# Editing a helical minibinder against bacterioferritin

The target is bacterioferritin from Enterobacterales.

Target sequence: MKGDDHIITHLNNLLSDELVAVNQYFLHSKIFNNWGLERLNKIEYQECVDELDHADLYAKRILFLEGMPTLRKFDPLNIKKNVEDILRADLSLEFHSIENLRKGIKYAGSIQDYVSRDIMIQILKDEEKHIDFLETELNLMIKVGMHNYIQSQLKK

Starting binder sequence: DKYKKKILAPLDDFKKKFFKAVDDFEEGAKKNFGEALDKTAAKLNEISQELADAFDKVKAEVDAAN

A model of the two together, with the target as the first chain:
């Protein structure tokens, strides 16, 4: 089925966003693991896997619409030095993705591409859950202080 | 249609290389975590660029056939 050229552009932008997230969340998960923050490690790694699944959905939808997947150039990853900076970098990436998702959802609706819209809405739900987690952890860190937060993330 | 597999295969190859980089990191981190992290960040950038290049190659082949 031949799709609209502009929806293919939206889906390719989102595909690029997902691969950036895959790489960032993987490296952050391994930093958490090295610091002994096993809960954060497991959650971060699962987010990495979820972004891979999202990339599959975008690539398959692009191909169904007879578009060609493309990726923008990848900037080198900037490795963060503390838990707060990691979570804030993840939150920034999530808000960037939500901005692009909402634009794609609006456009898909305007051209009656309901299946592309539904794919993007399902992914938007996943990104909002991740934002809620990140905001919850950052707010907790502010309330109890970094020392107490890190101690609460260490499990025996 | 006939080039859907030519696009999906590079994505599957990326996933395979990604999970191999996970295993290689875990082994390297036992020796030197900082070095393993730097090597893995470079490897992830490399395989992501390889995927981008593979997509561009398939696009060029399709454009040349038309």

All structures and binding effects described here are computed, and however plausible, none has been measured.

## L37F

L37, in the binder's second helix, rests against target I31 and I79. With phenylalanine in its place, predicted affinity is essentially unchanged, so the starting design remains the current lead. The ring keeps both partners and reaches target L27, but other binder contacts disappear, including the salt bridge from E26 to target K30. Gains and losses may cancel.

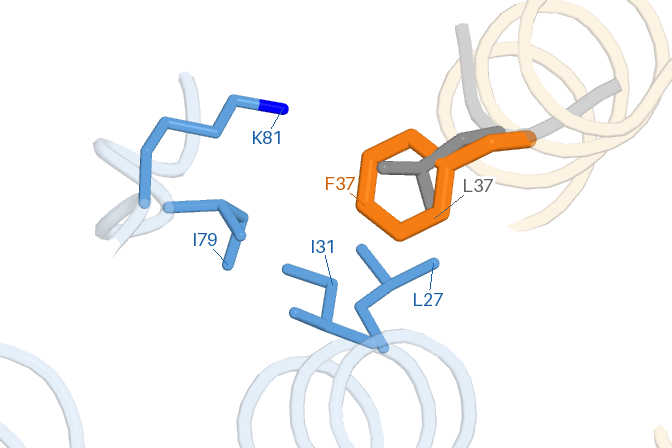
L37F beside target L27, I31, I79 and K81, with the old side chain in gray, the new one in orange and target residues in blue. Here and below, any dashes link polar atoms that lie close in one sampled model; a bond that most other predictions lack is treated as absent in the text.

## F14L/F25L

Both phenylalanines lie in the binder's first helix, F14 against target L19 and L52, and F25 against target K30. The mutant comes out behind in the prediction and is dropped. L25 still meets K30, while L14 loses L19 and only grazes L52. Leucine probably covers less surface than the rings do, though the cost cannot be assigned to either edit.

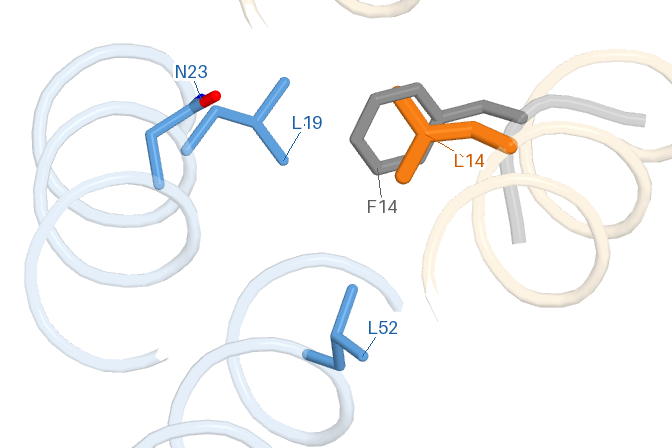
F14L with target L19, N23 and L52.

## A29S/Q49N

Binder A29 has no lasting contact with the target, and Q49, in the second helix, only brushes target F74. The modelled interaction gets stronger, making this mutant the current lead. S29 is also out of contact, but N49 lies against F74 and hydrogen-bonds to its backbone, while binder D53 gains a salt bridge to target K73. The shorter amide seems well placed for this loop's exposed backbone, although neither edit is tested alone.

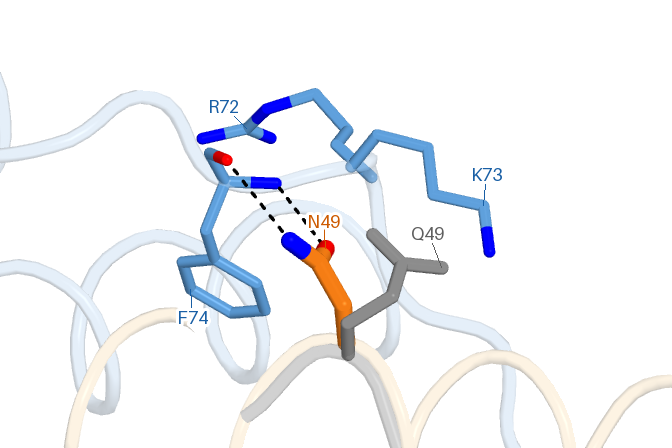
Q49N with target R72, K73 and F74.

## F18L

From the binder's first helix, F18 contacts target V22, F26 and C48. The leucine mutant ranks level with the current lead and is not kept. L18 holds V22 and F26 and trades C48 for target L52, suggesting that a smaller nonpolar group can serve this patch too.

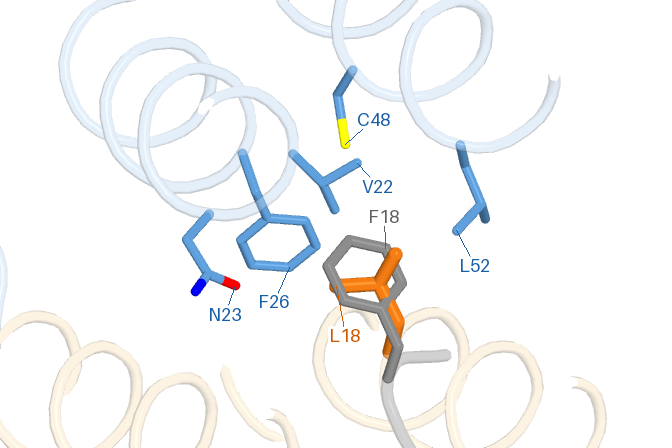
F18L among target V22, N23, F26, C48 and L52.

## L37I/L44W

These second-helix leucines share a target helix: in the current lead, binder L37 touches L27 and I31 as well as loop residue I79, and binder L44 touches N23, F26 and L27. Predicted affinity falls sharply, and both edits are discarded. I37 retains only I79, and W44 only N23 and F26. Both new side chains are hydrophobic, yet neither reaches target L27, so shape is the likely problem at one or both positions.

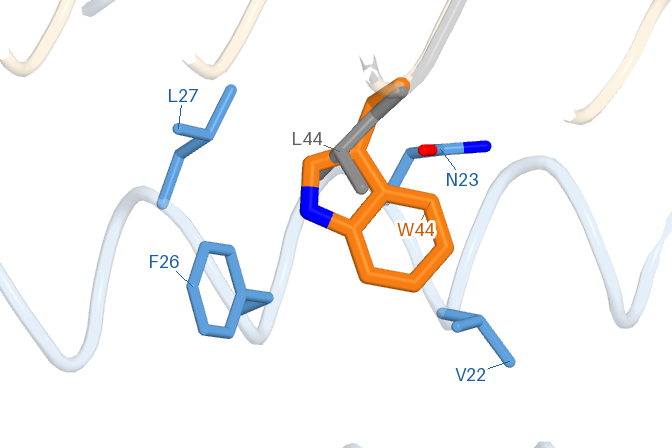
L44W with target V22, N23, F26 and L27.

## L51R

Binder L51, in the second helix, leans on L71 of the target's loop. Arginine makes little difference to the prediction, and the current lead stands. R51 scarcely meets L71, while small contacts come and go elsewhere. This leucine contact appears dispensable, perhaps because binder A52 and F55 also cover L71.

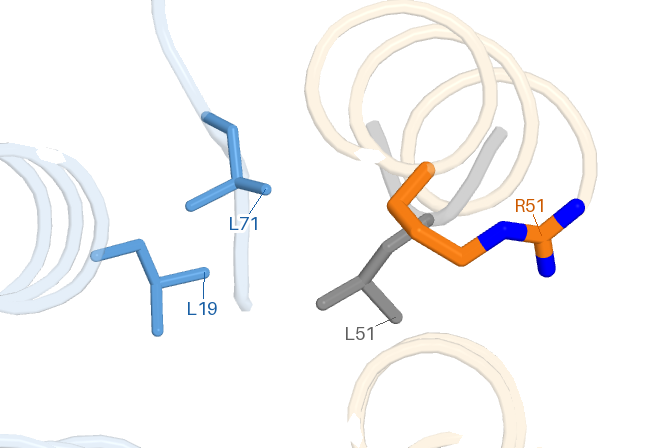
L51R with target L19 and L71.

## L44V/N45D

Binder L44 sits on target N23, F26 and L27, and its neighbour N45 skims target F74, D75 and P76. This mutant ranks far lower and is set aside. The shorter V44 no longer reaches L27, while D45 keeps the same faint contacts but brings a negative charge near target D75. Lost packing, repulsion and valine's weaker preference for helices could all contribute.

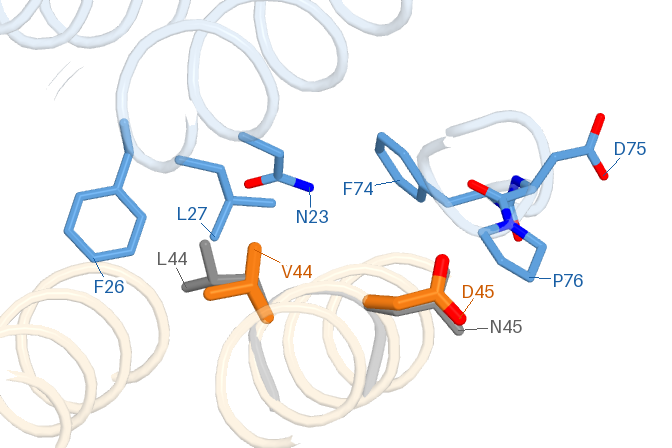
L44V/N45D with target N23, F26, L27, F74, D75 and P76.

## F33D

Near the start of the binder's second helix, F33 covers target K30, I31 and N34. Predicted affinity holds steady with aspartate, and the current lead is retained. The ring's packing gives way to a hydrogen bond from the backbone of D33 to target N34. Tolerance of so different a residue suggests that this edge of the interface depends little on the ring.

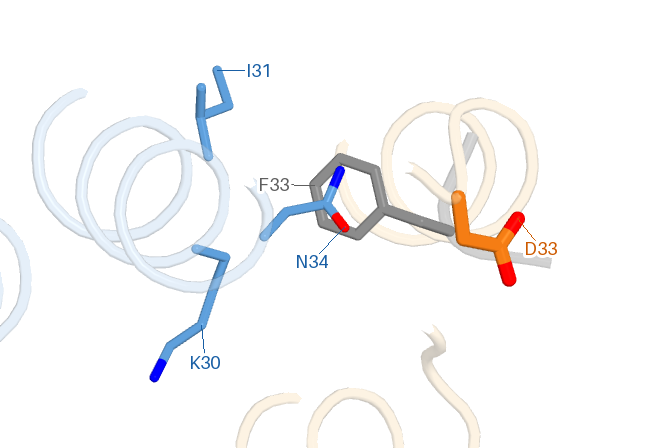
F33D with target K30, I31 and N34.

## A52F

The small binder residue A52, in the second helix, faces target L71. With phenylalanine the modelled interaction gets much weaker, so alanine stays. F52 touches target L71 and K73, but binder N49 loses both its packing and its hydrogen bond with target F74. The bulky ring probably holds the loop away from the helix, displacing a more useful contact.

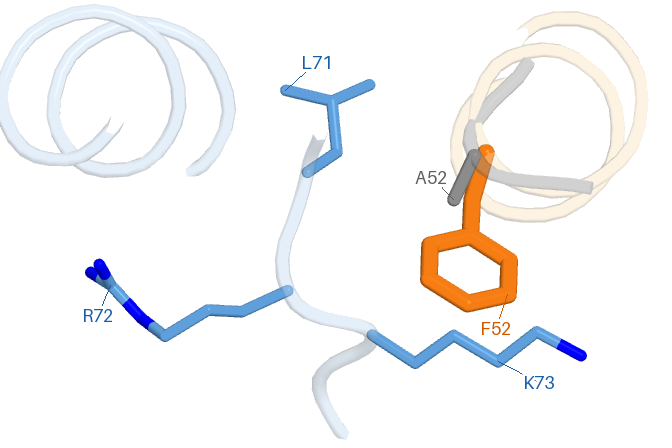
A52F with target L71, R72 and K73.

## F14Y

This edit adds a hydroxyl to binder F14, whose ring lies on target L19 and L52. The mutant comes out ahead in the prediction and becomes the current lead. Y14 keeps L19, though not L52 in this model, and farther along the helix binder Y3 gains a hydrogen bond to the backbone of target G67. The new hydroxyl has no evident partner, so the local contacts do not explain the gain.

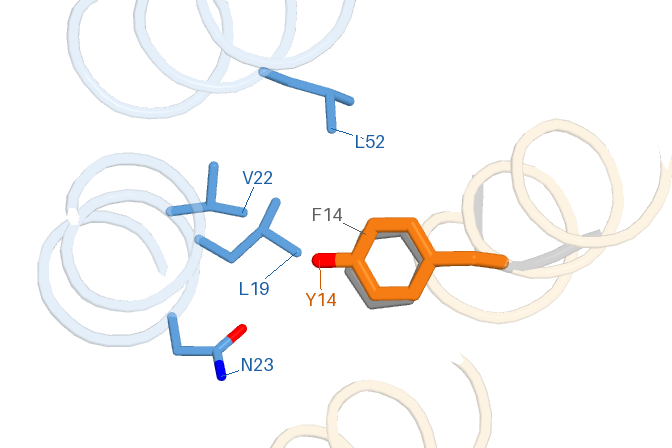
F14Y with target L19, V22, N23 and L52.

## N49D/V62A

Binder N49 packs and hydrogen-bonds with target F74, while V62, near the end of the second helix, contacts target M68. Predicted affinity falls steeply, and neither edit survives. D49 only grazes target K73 and F74, A62 hardly reaches M68, and binder Y3 loses contact with target L63 and G67. Aspartate lacks the amide that lets asparagine donate a hydrogen bond, a plausible cause, but the smaller residue at 62 may share the cost.

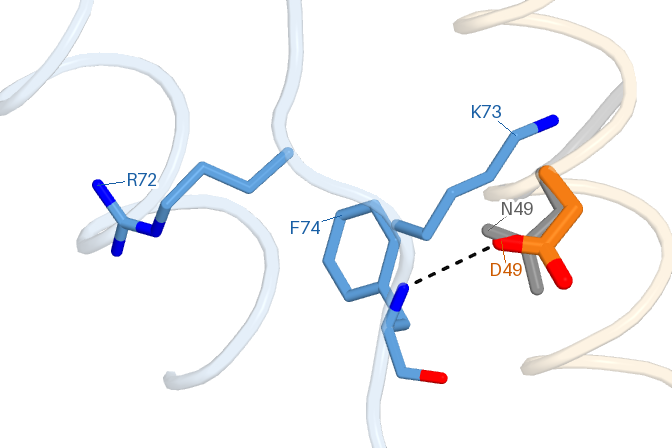
N49D with target R72, K73 and F74.

## N45L

In the current lead, binder N45 touches P76 in the target's loop. Leucine leaves the modelled interaction about as strong as before and is not adopted. L45 spreads over target F74, D75 and P76, while binder Y3 loses its target contacts. Broader coverage of this partly polar stretch evidently brings no net benefit.

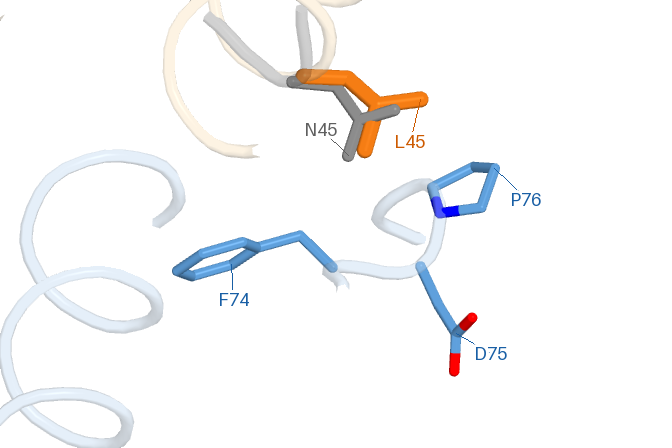
N45L with target F74, D75 and P76.

## A52I/D56S

Binder A52 meets target L71, and D56, a helical turn later, lightly touches target K73. The mutant comes out far behind in the prediction and is dropped. I52 still contacts L71, S56 has no lasting partner, and binder Y3 again lets go; a new hydrogen bond from binder Y14 to target N23 does not compensate. Together with A52F, this suggests limited room at 52, although removing an acid near K73 may also matter.

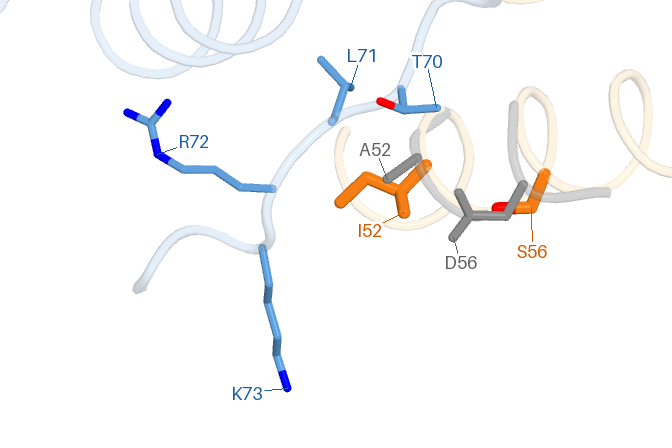
A52I/D56S with target T70, L71, R72 and K73.

## Y3W

At the start of the binder's first helix, Y3 rests on target L63 and M68 and hydrogen-bonds to the backbone of target G67. The tryptophan mutant ranks about the same, leaving the current lead in place. Yet W3 makes no persistent target contact. The tyrosine's interactions therefore seem to add little, and they are a doubtful explanation for the earlier outcomes in which they came or went.

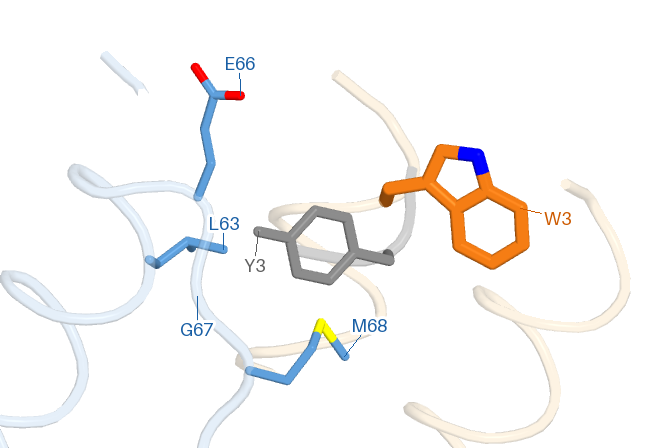
Y3W with target L63, E66, G67 and M68.

## F18W/F33W

Binder F18 contacts target V22, F26 and C48, and binder F33 contacts target K30, I31 and N34. Enlarging both rings barely moves predicted affinity, and the phenylalanines stay. W18 adds target L52 to its partners, whereas W33 gives up K30. The effects could offset each other, but F18L and F33D also point to permissive positions.

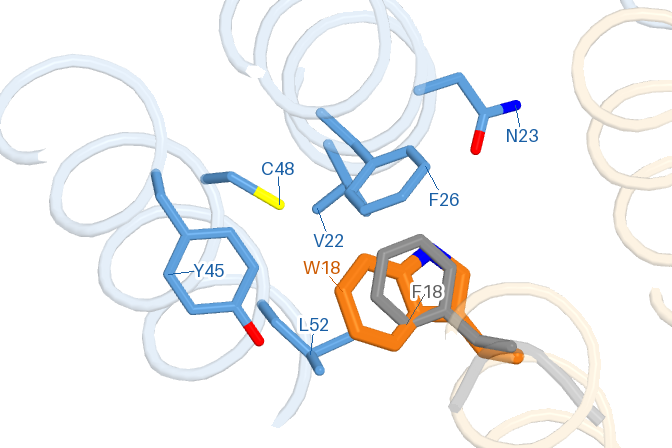
F18W among target V22, N23, F26, Y45, C48 and L52.

## F25Q

Late in the binder's first helix, F25 lies against target K30. With glutamine the modelled interaction becomes much weaker, and the edit is rejected. Q25 still touches K30, so the contacts alone do not account for the loss. A ring may suit the lysine's hydrocarbon stem and positive charge better, or help pack the binder's own helices. Either idea also fits the decline in the mutant containing F25L.

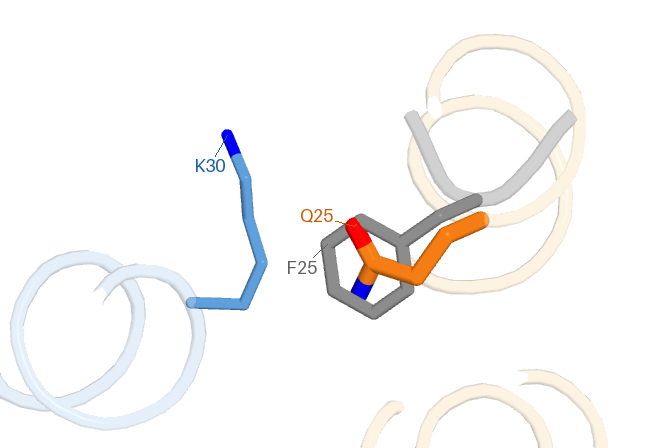
F25Q with target K30.

## L37T

Binder L37 spans the nonpolar patch of target L27, I31 and I79. The threonine mutant ranks lower and is not carried forward. T37 loses I31 and barely reaches the other two. Threonine is probably too short and polar for this patch, and like the isoleucine tried earlier, it branches next to the backbone.

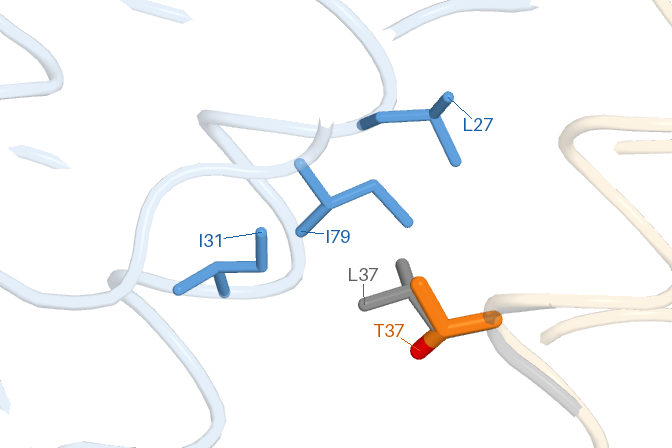
L37T with target L27, I31 and I79.

## L37F with F14Y/A29S/Q49N in place

Phenylalanine again replaces binder L37, which touches target L27, I31 and I79, now in a binder carrying three accepted edits. Predicted affinity rises, and the mutant becomes the current lead. F37 keeps all three partners, probably filling the patch more fully. Binder L8 also gains contact with target K60, though binder K15 comes near that like charge.

The same edit is neutral in the starting design, where it costs the salt bridge from binder E26 to target K30; here that bridge survives. An edit's value can apparently depend on the surrounding sequence.

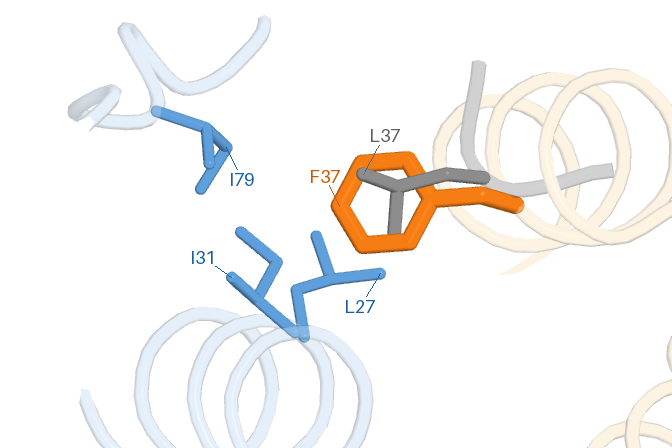
L37F with target L27, I31 and I79.

## What this target wants from a binder

The best design overall carries F14Y/A29S/L37F/Q49N. It ranks far higher than the start, and its interface is predicted with confidence.

Final binder sequence: DKYKKKILAPLDDYKKKFFKAVDDFEEGSKKNFGEAFDKTAAKLNEISNELADAFDKVKAEVDAAN

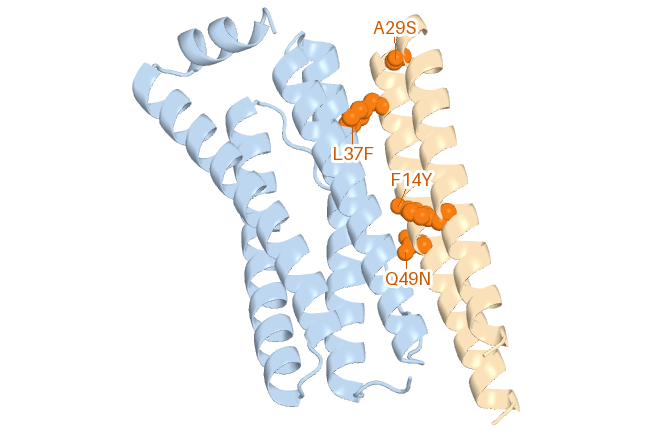
The final complex, with the target in pale blue, the binder in pale orange and the side chains that differ from the start as orange spheres.

The predictions favor well-fitted nonpolar and aromatic side chains along the target's helices. These are tyrosine at binder position 14 over target L19 and L52, phenylalanine at 25 against target F26 and K30, and phenylalanine at 37 on target L27, I31 and I79. Leucine at 44 also reaches target L27 and appears worth keeping, though it is only ever changed alongside another residue.

Against the target's loop, the predictions favor compact residues: alanine at binder position 52 beside target L71, and probably asparagine at 49 to hydrogen-bond with the backbone of target F74. Salt bridges from binder K15, E26 and D53 to target D56, K30 and K73 complete the modelled interface, but none is tested directly.

Binder positions 3, 18, 33, 45 and 51 tolerate replacement without a predicted gain. The clearest things to avoid are a bulky ring at 52, glutamine at 25 and threonine at 37. Paired edits also warn against leaving target L27 uncovered and against aspartate at binder position 45 or 49.